Mutating a nanobody against a PqqD family chaperone

The target is a PqqD family peptide modification chaperone from Salinibacter, possibly a single domain of the full protein. The site considered here combines strands, neighbouring loops and helical surface. The binder is a 122-residue nanobody with three binding loops, CDR1 to CDR3.

Target sequence: MDQIPKDTPLIAASSAISTDLEGEAVILDTDASEYYGLNEVGTRIWTLLEEPRTFEELVSALLEEYDVDRDQCEEDVSKLLRQMMEKDLLNVRPNAPKSDK

Starting nanobody: QVQLVESGGGSVQPGESLRLSCQASGRTSGIVQTAWYRQAPGKQRELVARIRSDGITDYGDSAWGRFTISRDNTRNTVYLQMTSLNVEDTAVYYCNGITVNMGFFSESEDYWGRGTQVTVSS

Computed backbone of the complex, before any changes:
């Protein structure tokens, strides 16, 4: 089980497109023909990942936008990133090799 | 849970038209795509048409130009209008629905109707 690469920027995979349904996003992975649903906070994280972002950049952005505890924010972001990576919805920044699976 | 019920199947002669209906019930607010598939005897199930919740449609090769998928949101019903039917269109037609729940991160689920028979014979 691989840990999130917290010092390496992540970006949304180009094969994944999304649409807004009343402030919440639905992701379509066009390669896998799979749909995923995101609530408001998950949607914000997904939107931030339209550009390369590190774990700390994501946490910092959310702490500025939401009144939440840092420990809880880190836990939620880490969980979401792991789920997205397991579904191949994220790529690492170019020149950062993936760890062996 | 979502239930999908197909109707409108039957026997017709070549060249005639038929409209299939797929009515959704249950927790329908999470449906992001509805599709029609068909399976003829001895063949694999194949996509006929699909319509996304944003209205975008896509058609399988066998349906292009002859069939039209549409949706009536007030009735939670998706239609397949079939024209210029021929013997090769004989199959069981299945409605498929894809749902997502809006949680922090939620995977989609597939639902299938039991199918409706379409028979085209002279």
């Amino acid at each position: 089980m691989d840990q999130i690469p917290k010092d390496t920027p992540l970006i949304a995979a180009s094969s994944a497109i999304s649409t807004d349904l009343e402030g919440e996003a639905v992701i379509l992975d066009t390669d896998a023909s799979e749909y995923y649903g995101l609530n408001e906070v998950g949607t914000r994280i997904w939107t931030l990942l339209e550009e390369p972002r590190t774990f700390e950049e994501l946490v910092s952005a959310l702490l500025e936008e939401y009144d939440v505890d840092r420990d809880q924010c880190e836990e939620d972001v880490s969980k979401l990133l792991r789920q997205m990576m397991e579904k191949d919805l994220l790529n690492v920044r170019p020149n950062a090799p993936k760890s062996d699976k | 849970q979502v239930q999908l019920v197909e109707s409108g199947g039957g026997s017709v002669q070549p060249g005639e038209s038929l409209r299939l209906s797929c009515q959704a019930s249950g927790r329908t607010s999470g449906i992001v795509q509805t599709a029609w598939y068909r399976q003829a005897p001895g063949k694999q199930r194949e996509l006929v048409a699909r319509i996304r919740s944003d209205g975008i449609t896509d058609y399988g090769d066998s349906a292009w130009g002859r069939f039209t998928i549409s949706r009536d949101n007030t009735r939670n019903t998706v239609y397949l209008q079939m024209t210029s039917l021929n013997v090769e269109d004989t199959a069981v037609y299945y409605c498929n629905g894809i749902t997502v729940n809006m949680g922090f991160f939620s995977e989609s689920e597939d639902y299938w109707g039991r199918g409706t028979q379409v028979t085209v014979s002279s």

Residues are numbered sequentially along each chain, without an antibody numbering scheme. All structures and outcomes are computed, and none has been tested experimentally. Each round mutates the best design so far and is compared with it, beginning with the starting nanobody, which has no reliably modelled position on the target.

Round 1. F105L shrinks an aromatic CDR3 residue to an aliphatic one. With the starting complex unresolved, F105 has no known partners. The mutant is predicted to bind more weakly and is set aside. Its position is just as uncertain, so no contacts explain the difference.

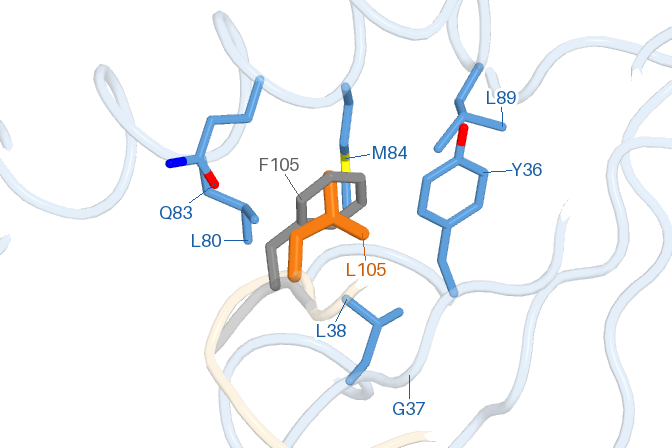
F105L near the target's Y36, L38, M84 and L89, with the old side chain gray, the new one orange and target residues blue. Only one of the repeated predictions is pictured each time, with dashes for its possible hydrogen bonds; the description keeps to bonds found in a majority of the models.

Round 2. M102P/S106E changes two CDR3 residues, again with no established contacts. Binding is predicted to be tighter, and both mutations are kept. The nanobody now has a defined position: P102 grazes the target's E24 and L38, and E106 makes a backbone-to-backbone hydrogen bond with the target's G37. Proline may stiffen the loop in a shape that pairs with this strand, but neither mutation can be credited alone.

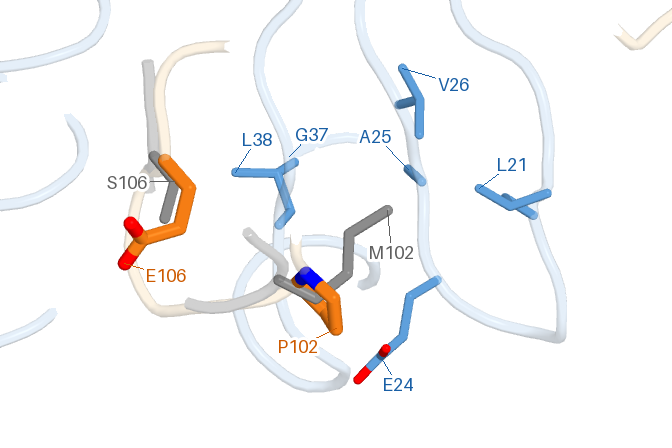
M102P/S106E with the target's E24, V26, G37 and L38.

Round 3. G103R puts a long, charged side chain on a CDR3 glycine whose backbone hydrogen-bonds to that of the target's N39. This design is predicted to bind far more weakly and is discarded. The model can no longer place it reliably. Glycine probably allows a close approach or a backbone bend that arginine cannot match.

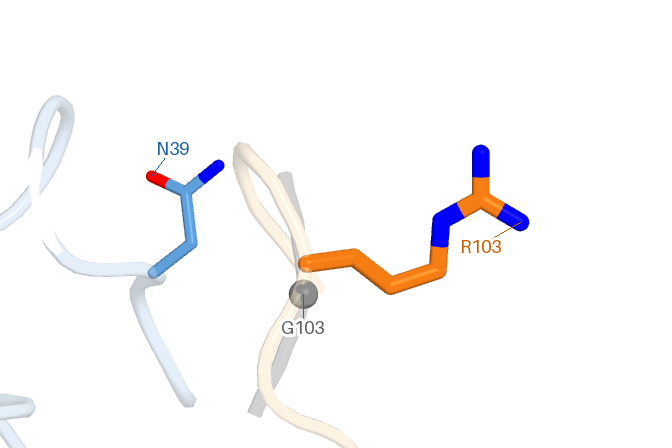
G103R beside the target's N39.

Round 4. V100P/P102N moves the proline within CDR3. V100 rests against the target's Y35, while P102 only brushes E24 and L38. The pair is predicted to bind much more weakly, with no dependable binding position, and is dropped. Proline at 100 removes a backbone NH and asparagine at 102 adds flexibility, so either could disturb the loop.

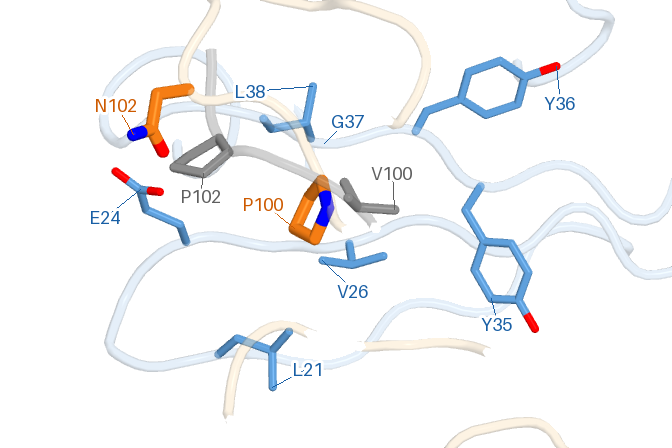
V100P/P102N with the target's E24, V26, Y35 and L38.

Round 5. I98Y enlarges a CDR3 residue that also lies against the target's Y35. Predicted binding is far weaker, and I98 stays. The modelled complex becomes uncertain, perhaps because the space beside Y35 fits an aliphatic side chain but not a second ring.

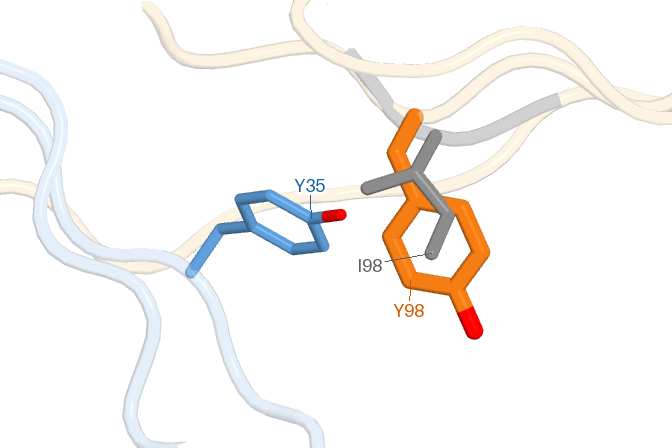
I98Y next to the target's Y35.

Round 6. F105L returns, this time on the M102P/S106E background, where F105 contacts the target's Y36, L38, L80, Q83, M84, K87 and L89. The mutant is predicted to bind more tightly and becomes the best design so far. Leucine gives up L80 and K87, keeps the rest and adds a backbone hydrogen bond with G37, while the nanobody's V100 gains packing against V26 and Y36. The smaller side chain seems to let the loop settle against the strand. The contrast with round 1 suggests that this benefit needs a loop that is already positioned.

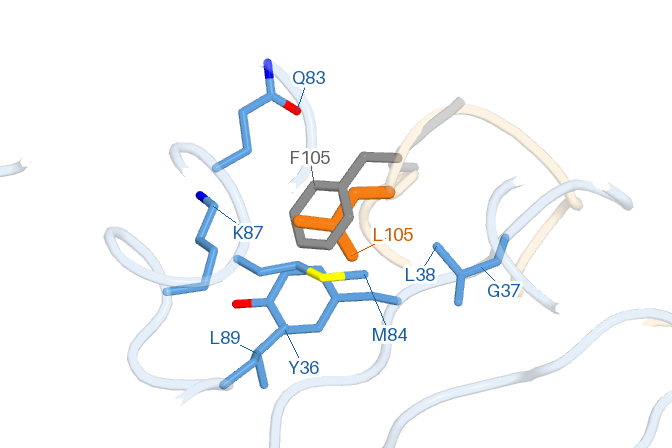
F105L among the target's Y36, G37, L38, Q83, M84 and L89.

Round 7. F104G removes a CDR3 ring that lies against the target's helical residues K79, L80 and Q83. The result is predicted to bind more weakly, so F104 is retained. Glycine only skims G37, L38, N39, L80 and Q83, and the nanobody's L105 loses its hydrogen bond to G37. Its V100 and S108 gain contacts with the target's Y35, but these apparently cannot replace the ring's cover of the helix.

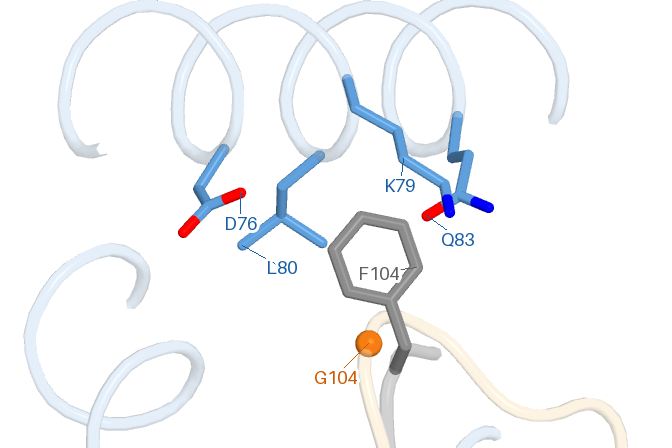
F104G with the target's D76, K79, L80 and Q83.

Round 8. L105V shortens the leucine that contacts the target's Y36, L38, Q83, M84 and L89 and pairs with the G37 backbone. Binding is predicted to be much weaker, and leucine remains. No clear complex emerges. Valine, which branches right next to the backbone, probably lacks the reach to fill this largely hydrophobic pocket.

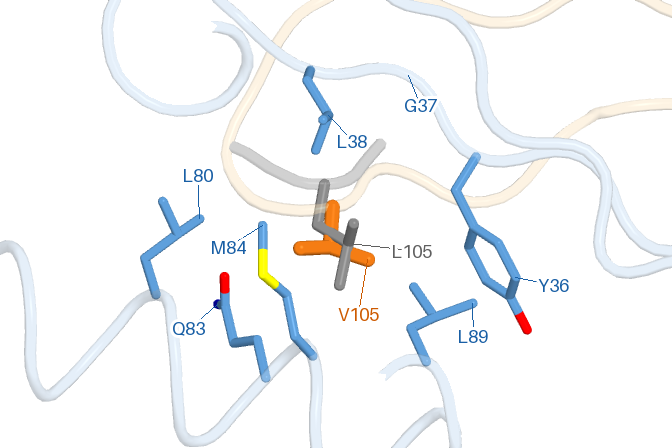
L105V with the target's Y36, L38, Q83, M84 and L89.

Round 9. G30R adds a long, positive side chain in CDR1, where glycine hardly reaches the target's L21. This design is predicted to bind far more tightly and is carried forward. R30 packs against L21, hydrogen-bonds to its backbone and forms a salt bridge with the target's E22. The nanobody's S29 also hydrogen-bonds to E22, and its V100 and E106 gain packing on Y35 and G37 respectively, although S108 leaves Y35. Arginine likely suits this spot because its hydrocarbon stem can lie on leucine while its tip meets the acid, providing an anchor outside CDR3.

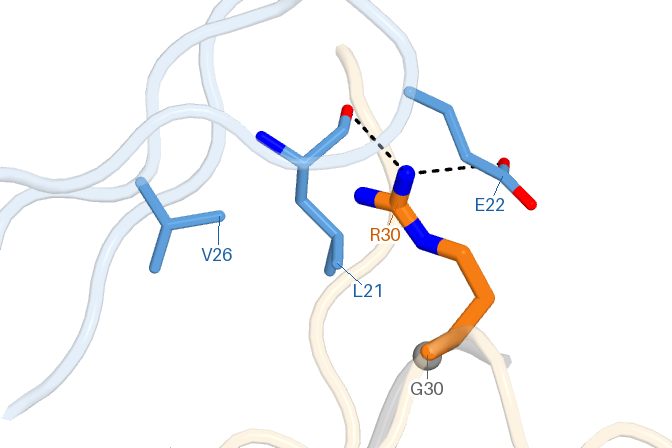
G30R with the target's L21, E22 and V26.

Round 10. R52I/S53N alters CDR2, where R52 lies against the target's L28 and S53 has no consistent partner. The double mutant is predicted to bind more weakly and is not kept. I52 barely reaches L28 and Y35, N53 grazes L21, and the nanobody's E106 no longer packs on G37. Lost contact with L28 is a plausible cause, though this round cannot separate the two mutations.

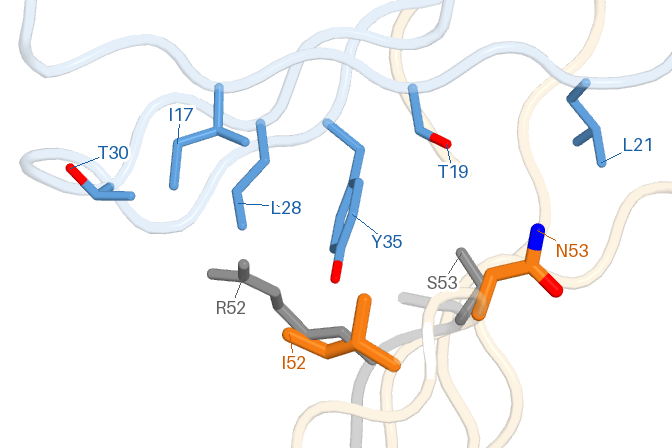
R52I/S53N with the target's L21, L28 and Y35.

Round 11. D54T/G103T places threonine in both CDR2 and CDR3. D54 lightly touches the target's I17, and G103 makes the backbone hydrogen bond with N39. Much weaker binding is predicted, and both mutations are discarded. The nanobody again lacks a reliable position. Round 3 makes the loss of glycine the likelier cause, although D54T is not tested alone.

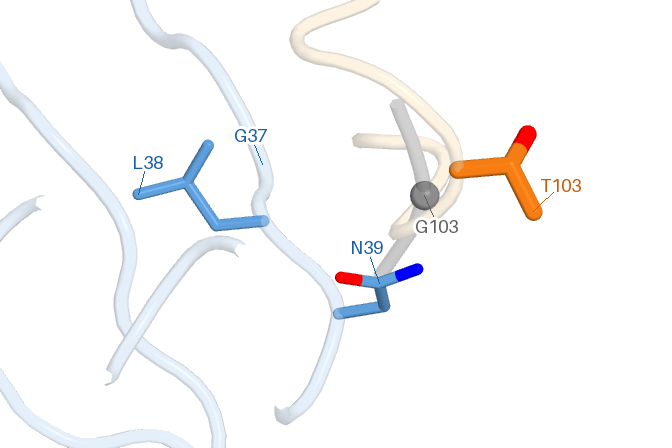
G103T beside the target's G37, L38 and N39.

Round 12. G103E/E107S moves a negative charge within CDR3. Besides the G103 bond to the target's N39, this involves E107, which packs on Y36 and forms a salt bridge with K87. The design is predicted to bind far more weakly, cannot be placed with confidence, and is dropped. Positive, neutral and negative replacements for G103 have all accompanied this result, which points to size or backbone geometry more than charge. The cost of E107S itself remains unknown.

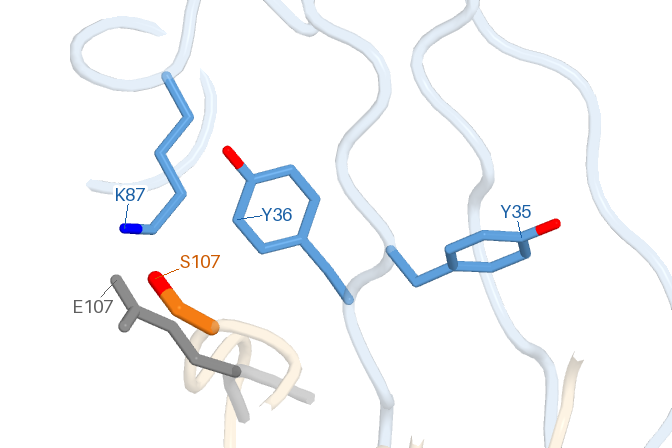
E107S with the target's Y35, Y36 and K87.

Round 13. R52I is now made alone, replacing the arginine that rests on the target's L28. It is predicted to bind more weakly, so R52 stays. As in round 10, isoleucine only brushes L28 and Y35, and the nanobody's E106 loses its packing on G37. This mutation is therefore enough to lower predicted binding. Even against a leucine, reach seems to matter more here than hydrophobicity.

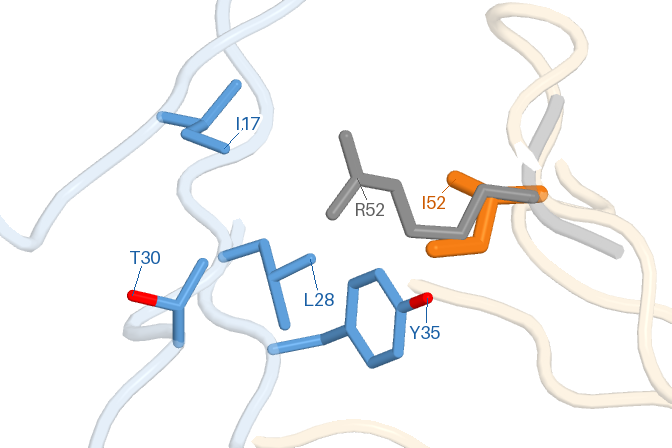
R52I with the target's I17, L28, T30 and Y35.

Round 14. S29I replaces the CDR1 serine that hydrogen-bonds to the target's E22. Predicted binding is about the same, and the best design so far stands. I29 packs against E22 instead, while the nanobody loses the R30 hydrogen bond to L21 and the E106 packing on G37. The new packing may offset these losses, or they may matter little.

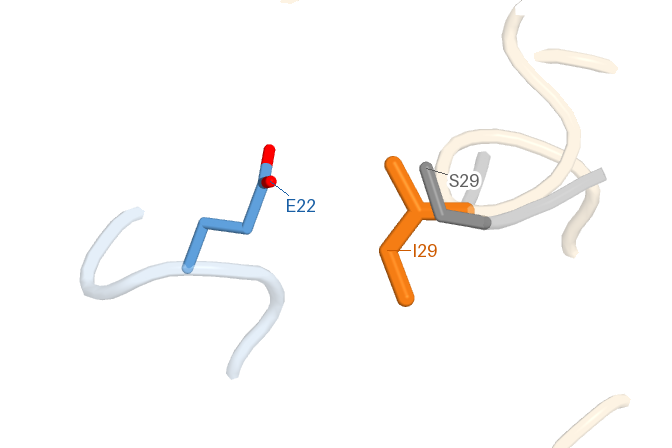
S29I beside the target's E22.

Round 15. D54V removes a CDR2 charge that only grazes the target's I17. The mutant is predicted to bind about as tightly as before and is not adopted. V54 packs against the target's T19 and the nanobody's R52 gains a hydrogen bond to Y35, while E106 again stops packing on G37. Position 54 appears to lie at a tolerant edge of the interface.

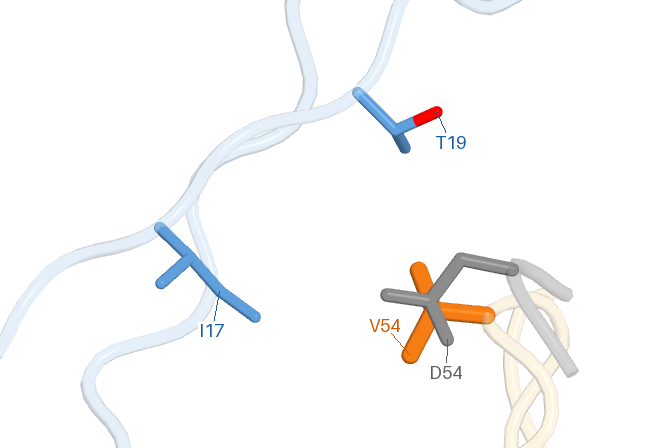
D54V with the target's I17 and T19.

Round 16. F104G/L105F shifts the CDR3 ring along by one position. F104 covers the target's K79, L80 and Q83, while L105 contacts Y36, Q83, M84 and L89 and pairs with G37. The pair is predicted to bind far more weakly and is set aside. F105 touches more of the target, adding L38, L80 and K87, but lacks the backbone bond to G37. G104 makes only glancing contacts, and the nanobody's P102 and E106 lose packing on E24 and G37. In line with rounds 6 and 7, a larger residue at 105 does not seem to make up for a bare position 104.

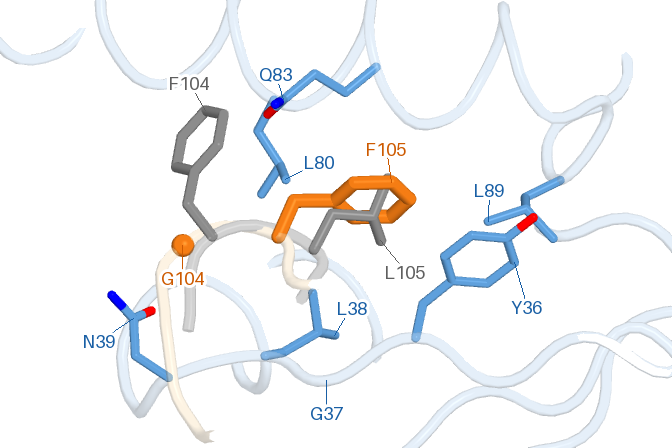
F104G/L105F with the target's Y36, G37, L38, L80, Q83 and L89.

The best design overall is that of round 9, carrying G30R/M102P/F105L/S106E. It is predicted to bind far more tightly than the starting nanobody, with moderate confidence in the modelled interface.

Final nanobody: QVQLVESGGGSVQPGESLRLSCQASGRTSRIVQTAWYRQAPGKQRELVARIRSDGITDYGDSAWGRFTISRDNTRNTVYLQMTSLNVEDTAVYYCNGITVNPGFLEESEDYWGRGTQVTVSS

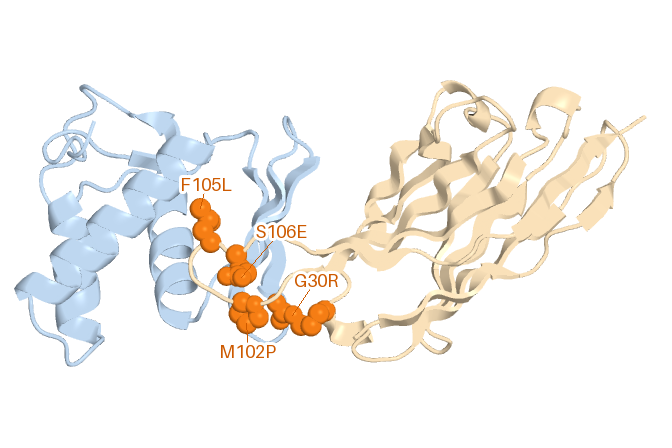
The final complex, with the target pale blue, the nanobody pale orange and the side chains that differ from the start as orange spheres.

For this target, the predictions favor a CDR3 that pairs backbone to backbone with the target's G37 and N39, through nanobody positions 103, 105 and 106. They favor glycine at 103, a large hydrophobic residue such as phenylalanine at 104 against the helix, and leucine at 105 in the pocket formed by the target's Y36, Q83, M84 and L89. P102 and E106 are supported only as a pair. Aliphatic side chains at 98 and 100 meet the target's Y35, and E107 faces its K87, although of these only position 98 is tested alone.

Outside CDR3, the predictions favor arginine at 30 for the target's L21 and E22, and a long side chain at 52 to reach its L28. Positions 29 and 54 each tolerate a hydrophobic replacement without gain. The changes to avoid are a side chain at 103, tyrosine at 98, glycine at 104, valine at 105, isoleucine at 52, and moving the proline from 102 to 100.